A phenylalanine, preceded by a leucine and a proline, forms a distinctive greasy patch on this CENP-V/GFA domain-containing protein from Alphaproteobacteria. Here it meets a 90-residue, three-helix minibinder. All structures and binding outcomes below are computed, not measured.

Target sequence: MTKLEGGCQCGAIRYEVSLDLMGSGACHCRSCQYSTGGGPNYVALVPTPGFKVTRGQPKTYVRPGGSGADVTRNFCGDCGTPLWSRGDLPFLPVKVGSFDDPSALEPGVHLWTNDAPPWHPIDPGRPAFPENPPRP

Starting binder: SFANADGETPEELIESVRRFIDTLEEFIKYFKERGDPAYAGDLAWLQRTLKEARAKFKIYKKTKDEKIGEELKELMRKFFALMFAFSPDF

Co-folded model of the target and the binder:
């Protein structure tokens, strides 16, 4: 198993991922567009026990999620890099752009494509859902 | 990542399924310890999926049957979809 590492652009905040990723995806909802400043939110899903902050402390923004439970967005207070979110489930969506090497983290699924601006391309070869995928 | 199992050799699929089963076990442990009735259906689905995955994996390891391999890949795809359905607020 290969550790992944990441952090903010300025280096004040670092983390490591010591467990296999559960998958990668892109959320196009309006809330995610605000979080990224224009594009979808590209995330890798990390099992919570495999995620460790190794340097610094992020600044946070807390909001209610779609279920009503709080969702905490973590970002660097010095350089603004968005880093990860945390809800009440045993995995974390970690921003693909905060990994040291994002090249293998291509999204396997697209969510909330109804909110995507019409000029934003979405790979037609990947599963895409207008909103959340249905629960099984 | 077990979520990207397409195009694998039988040996690669065996590795992916083993990691998938480990992850199912961890999620079942989490939801059992939490004990929240709101997730009772999700826990039941995870337990059923683990049982099916173990049974098919035992056969696949012996035979490398392509139909069983595709069934295992489908279970992994359903689990992947469920993960994104739980908490899409990122």
């Amino acid at each position: 198993m290969t550790k992944l590492e990441g952090g903010c652009q300025c280096g004040a905040i670092r983390y490591e991922v010591s467990l296999d990723l559960m998958g990668s995806g892109a959320c196009h909802c309006r809330s995610c567009q605000y979080s990224t400043g224009g594009g979808p939110n590209y995330v890798a899903l990390v099992p919570t026990p495999g995620f460790k902050v190794t340097r610094g402390q992020p600044k946070t923004y807390v909001r209610p999620g779609g279920s009503g439970a709080d969702v905490t967005r973590n970002f660097c207070g010095d350089c603004g890099t968005p880093l990860w979110s945390r809800g009440d489930l045993p995995f974390l969506p970690v921003k693909v752009g905060s990994f040291d090497d994002p090249s293998a983290l291509e999204p396997g699924v697209h969510l909330w494509t109804n909110d995507a601006p019409p000029w934003h391309p979405i790979d037609p070869g990947r599963p895409a859902f207008p909103e959340n995928p249905p629960r099984p | 990542s077990f979520a990207n199992a397409d195009g694998e050799t039988p040996e690669e699929l065996i590795e992916s399924v083993r990691r998938f089963i480990d992850t199912l076990e961890e999620f079942i442990k989490y939801f059992k310890e939490r004990g929240d009735p709101a997730y009772a259906g999700d826990l039941a689905w995870l337990q059923r999926t683990l049982k099916e995955a173990r049974a098919k994996f035992k056969i696949y390891k012996k035979t490398k049957d392509e139909k069983i391999g595709e069934e295992l890949k489908e279970l992994m795809r359903k689990f992947f979809a469920l993960m994104f359905a739980f908490s899409p607020d990122f």

The binder's first helix lies against that patch, the target's Leu89, Pro90 and Phe91, while its third helix and tail cover neighbouring strands. Every swap is made in the binder and judged against the best design so far.

## Round 1: Phe2 to Arg

The binder's Phe2, in the opening loop, rests on target Met22. Computationally, the Arg variant binds comparably to the start, which stays in place. Arg2 finds no lasting partner, suggesting that the original contact contributes little here.

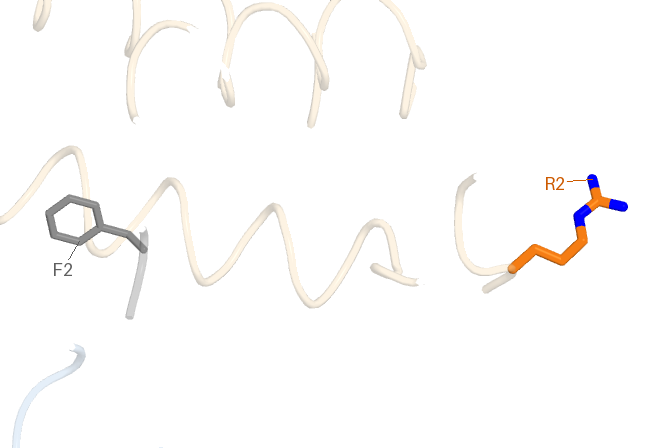
Phe2 to Arg, with the old binder overlaid on the new pose, the old side chain gray and the new orange; target residues, otherwise blue, are too distant to appear. Each close-up shows one of several predicted models, with close polar atoms joined by dashes; the description keeps to bonds found in a majority of the models.

## Round 2: Phe31 to Met

Phe31, on the first helix, touches target Leu89. In this binder, Met leaves predicted binding about the same and is not kept. It meets target Pro90 instead, apparently trading one nonpolar contact for another.

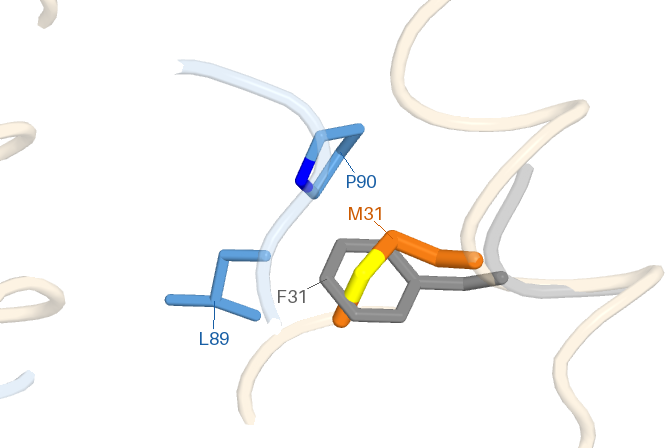
Phe31 to Met beside target Leu89 and Pro90.

## Round 3: Glu26 to Tyr

Glu26, also on the first helix, has no consistent contact with the target. The expected effect of Tyr on affinity is beneficial, and the swap is kept. Tyr26 lies against target Pro49 and Pro90, probably helping because proline rings pair well with an aromatic face.

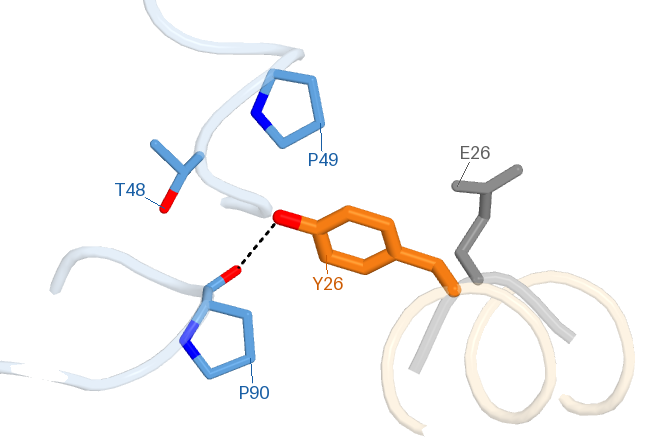
Glu26 to Tyr with target Thr48, Pro49 and Pro90.

## Round 4: Tyr30 to Arg

One turn along, the binder's Tyr30 hydrogen-bonds to the backbone of target Asp88 and touches Leu89 and Pro90. The modelled complex suggests that Arg loosens binding, so Tyr stays. Arg30 retains only the Pro90 contact; a flexible, charged chain likely covers this patch less well than a ring.

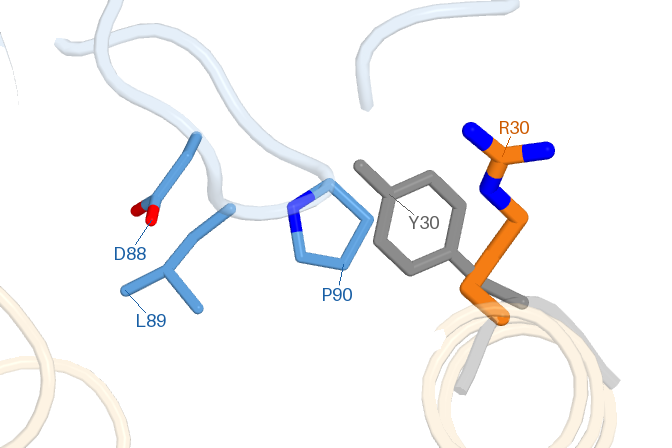
Tyr30 to Arg near target Asp88, Leu89 and Pro90.

## Round 5: Phe2 to Ile and Trp45 to Arg

Phe2 touches target Met22, and Trp45, on the second helix, touches target Pro136. Computationally, the double variant binds less well and is dropped. Ile2 has no stable contact, while Arg45 stays against Pro136 and hydrogen-bonds to its backbone. Binder Leu82 also loses target Arg135. Neither swap can be blamed alone.

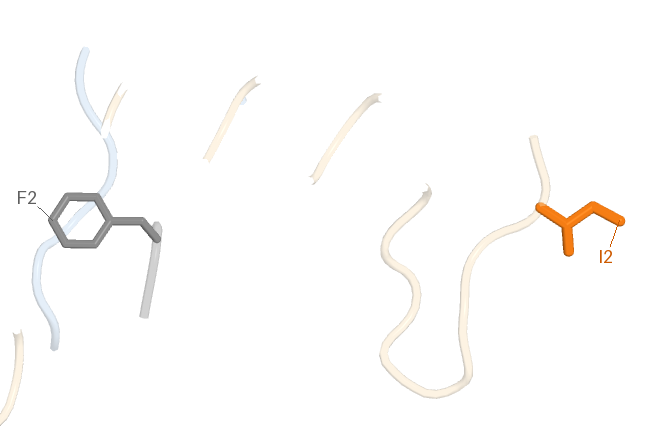
Phe2 to Ile, with the old binder overlaid on the new pose and no target residue in range.

## Round 6: Arg19 to Asp

Arg19, on the first helix, forms a salt bridge with target Asp20. In this binder, Asp boosts predicted binding and is carried forward.

Asp19 touches target Leu19 and Asp20 and hydrogen-bonds to the latter's backbone, despite their like charges. Binder Phe2 gains target Asp20 and Leu21, and binder Thr23 gains Pro47. Perhaps the shorter side chain lets this region settle closer, outweighing the repulsion.

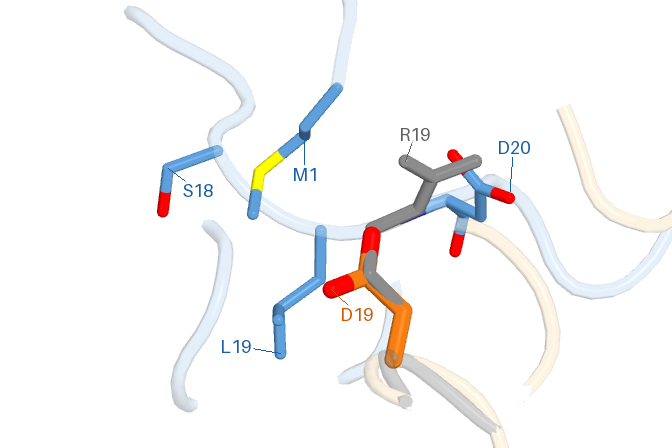
Arg19 to Asp near target Met1, Leu19 and Asp20, with the old binder overlaid on the new pose.

## Round 7: Tyr30 to Phe

Tyr30 touches target Pro90 and bonds to the Asp88 backbone. No effect on affinity is expected from Phe, so Tyr remains. Phe30 loses the hydrogen bond but sits against target Leu89 and Pro90, implying that the ring matters more than the hydroxyl.

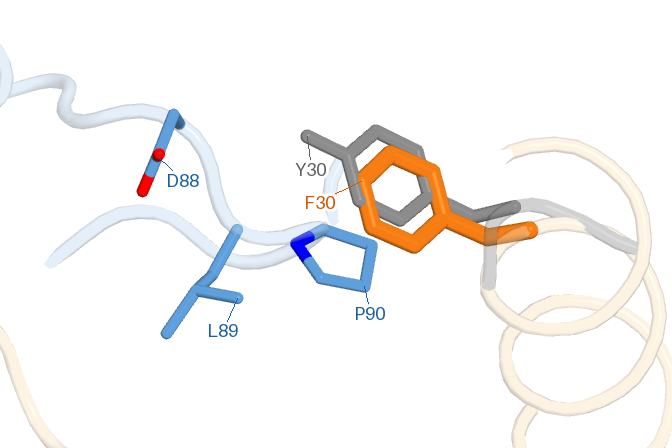
Tyr30 to Phe with target Asp88, Leu89 and Pro90.

## Round 8: Glu15 to Met

Glu15, on the first helix, only grazes target Met1. The modelled complex suggests that the swap leaves binding essentially unchanged, and it is set aside. Met15 makes fuller contact with Met1, but a potentially mobile chain end may offer little grip.

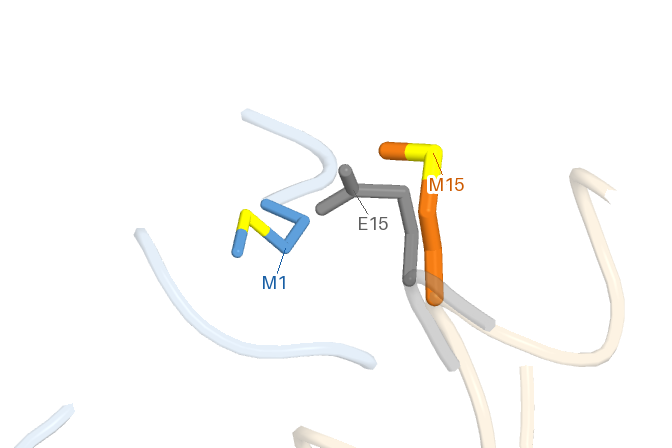
Glu15 to Met beside target Met1.

## Round 9: Phe79 to Asn

Phe79, on the third helix, leans on target Met22. Computationally, the Asn variant binds less favorably, so Phe stays. Asn79 holds no contact, and binder Met83 and Phe86 lose target Phe91 and Leu89, respectively. Despite gains elsewhere, a small polar residue seems to unsettle this hydrophobic cluster.

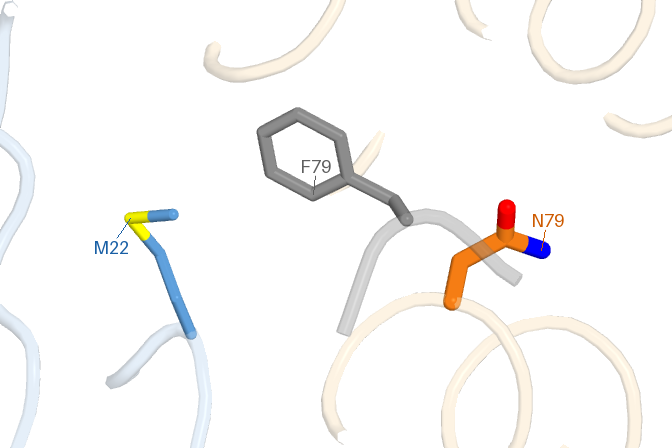
Phe79 to Asn beside target Met22.

## Round 10: Phe27 to Tyr and Ala85 to Lys

Phe27, on the first helix, nestles among target Met22, Pro90 and Phe91; Ala85, on the third, touches target Arg135. Together, the swaps sharply reduce predicted binding and are discarded. The binder cannot be placed reliably, leaving no contacts to interpret. A hydroxyl in a greasy pocket or a positive charge beside Arg135 could be responsible.

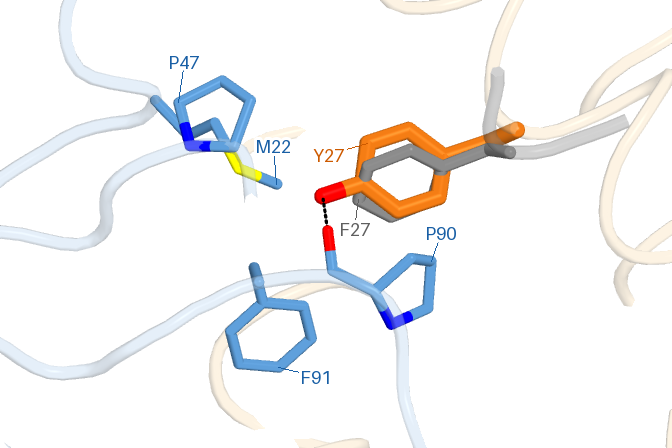
Phe27 to Tyr with target Met22, Pro47, Pro90 and Phe91.

## Round 11: Ser1 to Glu and Tyr26 to Ile

Ser1 hydrogen-bonds through its backbone to target Asp20, and Tyr26 covers target Pro49 and Pro90. The predicted effect on affinity is detrimental, and neither swap is kept. Ile26 still reaches both prolines, but Glu1 disengages and binder Phe2 loses target Asp20, Leu21 and Met22. Repulsion from Asp20 is plausible, though the missing ring could also matter.

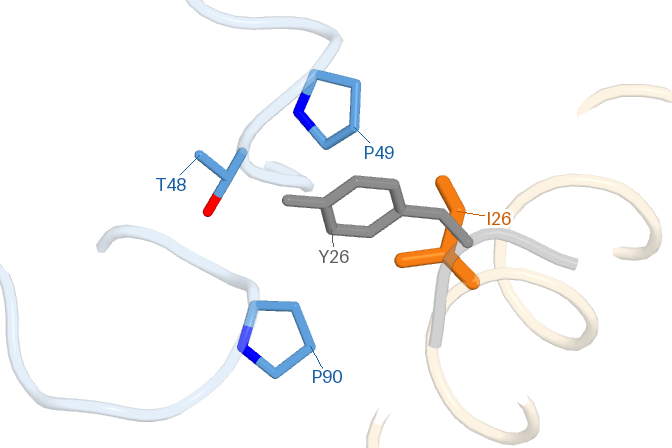
Tyr26 to Ile with target Thr48, Pro49 and Pro90.

## Round 12: Tyr30 to Ile and Asp89 to Lys

Tyr30 meets target Asp88 and Pro90. In the binder's tail, Asp89 forms a salt bridge with target Arg63, bonds to the Gly66 backbone and touches Gly65 and Val71. The modelled complex suggests that the pair weakens binding, so it is dropped.

Ile30 keeps only Pro90, and Lys89 merely brushes target Val71 and Pro93. The charge reversal, the lost ring or both may be at fault.

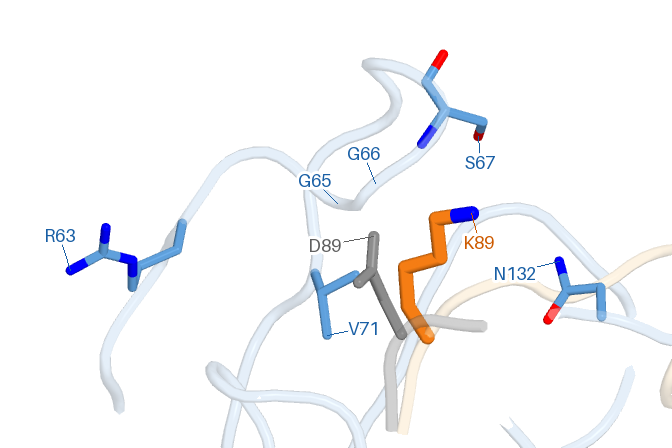
Asp89 to Lys with target residues including Arg63, Gly66 and Val71.

## Round 13: Tyr30 to Leu

This swap changes only Tyr30, still against target Asp88 and Pro90. Computationally, the Leu variant binds far less well and is rejected. Leu30 keeps Pro90 but loses the backbone bond, and binder Phe2 and Asp19 lose interactions around target Asp20. Since Phe manages without that bond, the flat aromatic shape is probably what Leu lacks.

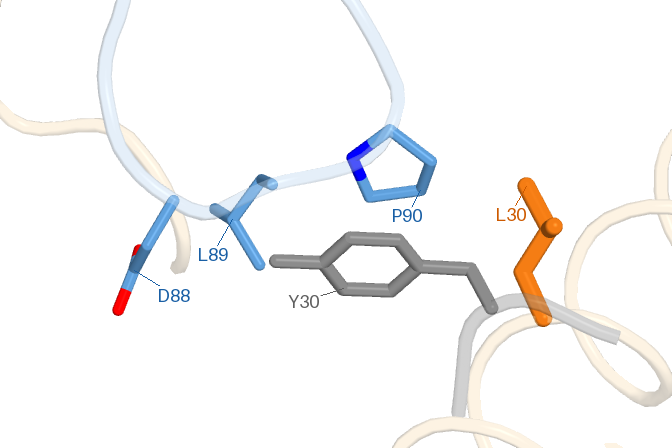
Tyr30 to Leu near target Asp88, Leu89 and Pro90.

## Round 14: Phe2 to Tyr and Phe86 to Ile

Phe2 lies along target Asp20, Leu21 and Met22, while Phe86, on the third helix, touches target Leu89, Phe91 and Arg135. In this binder, the pair improves predicted binding, and both swaps are kept.

Tyr2 only skims the target, and Ile86 retains Leu89 and Phe91. Binder Lys78, Met83 and Phe84 gain target Pro136, Leu45 and Pro133, respectively, while several Met22 contacts disappear. The third helix may seat better, but neither swap can claim the credit alone.

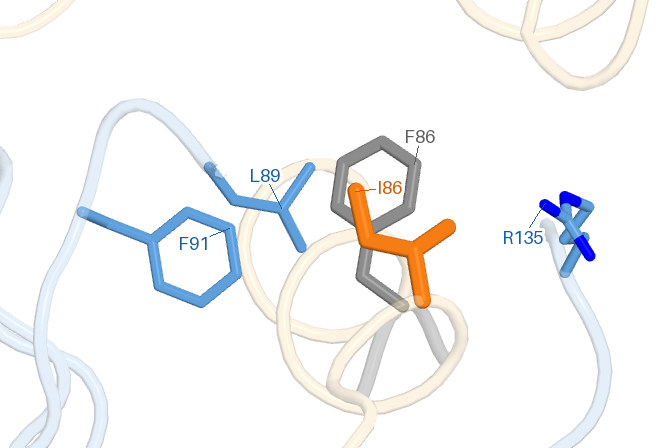
Phe86 to Ile with target Leu89, Phe91 and Arg135.

## Round 15: Ser1 to Ile

Ser1 now hydrogen-bonds to target Asp20 and the Met22 backbone. No change in affinity is expected with Ile, so Ser stays. Ile1 touches target Gly108 and Val109 instead, seemingly an even exchange of polar for nonpolar contacts.

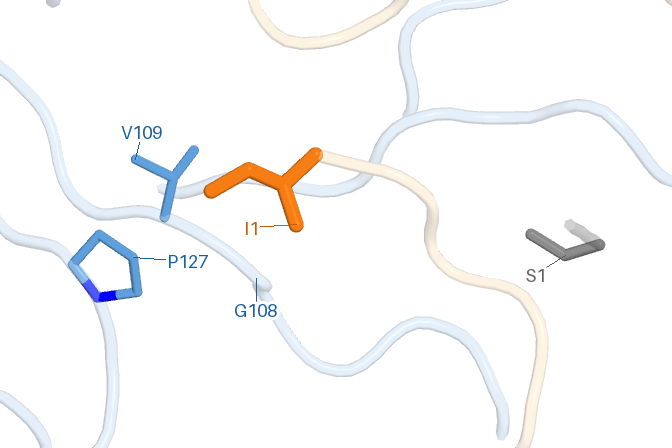
Ser1 to Ile near target Gly108, Val109 and Pro127, with the old binder overlaid on the new pose.

## Round 16: Glu8 to Tyr and Met83 to Ala

Glu8, in the opening loop, has no regular partner; Met83, on the third helix, touches target Leu45 and Phe91. The modelled complex suggests that the pair tightens binding, and both go forward.

Tyr8 reaches target Met1 and hydrogen-bonds to Asp20, Ala83 keeps Phe91, and binder Tyr2 gains a backbone bond with target Leu21. A better anchored loop, less crowding at position 83 or both could explain the gain.

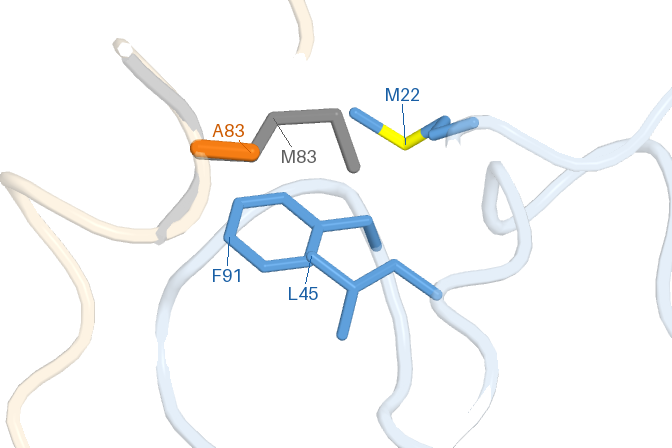
Met83 to Ala with target Met22, Leu45 and Phe91.

## Round 17: Phe84 to Leu

Phe84, on the third helix, spans target Ser24, Gly25, Val43, Leu45, Val109, Leu111 and Pro133. Computationally, the Leu variant binds more favorably and is kept. Leu84 retains only Leu111 and Pro133, but its backbone bonds to target Asn132, and binder Phe80 now reaches Leu45. The smaller side chain may let its neighbours fit better.

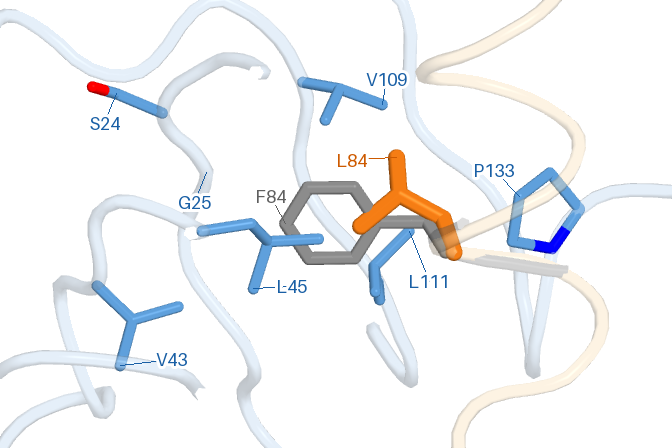
Phe84 to Leu with target residues including Leu45, Leu111 and Pro133.

## What this target wants

The best design overall comes from round 17 and is predicted to bind far better than the start, with a confidently modelled interface. It carries Phe2 to Tyr, Glu8 to Tyr, Arg19 to Asp, Glu26 to Tyr, Met83 to Ala, Phe84 to Leu and Phe86 to Ile.

Final binder: SYANADGYTPEELIESVRDFIDTLEYFIKYFKERGDPAYAGDLAWLQRTLKEARAKFKIYKKTKDEKIGEELKELMRKFFALALAISPDF

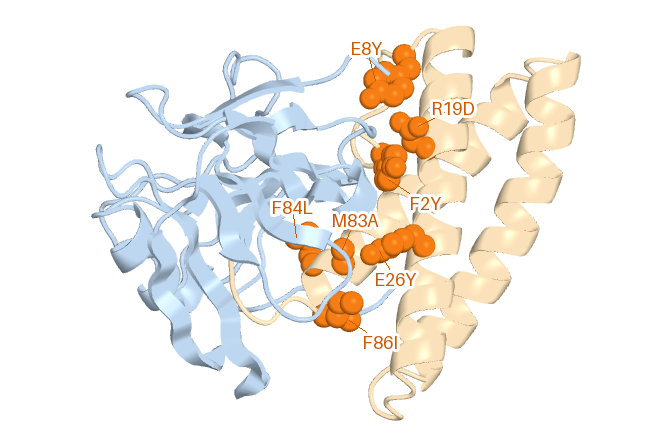
The final complex, with the target pale blue, the binder pale orange and side chains that differ from the start as orange spheres.

The predictions favor an aromatic face on the binder's first helix around target Pro90: Tyr at 26 and Tyr or Phe at 30, alongside the retained Phe27. Near target Asp20, they prefer Asp to Arg at binder position 19. On the third helix, they favor Phe79 against target Met22 and Leu over Phe at 84. The smaller Ala83 and Ile86 also fit, though each arrives with a tyrosine swap in the opening loop. In the final model, binder Asp89 pairs with target Arg63 and Arg73, while binder Phe90, never varied, fills a hydrophobic patch.

The predictions argue against Arg or Leu at binder position 30 and Asn at 79. Evidence from paired swaps also suggests caution with Glu at 1, Arg at 45, Tyr at 27 and Lys at 85 or 89.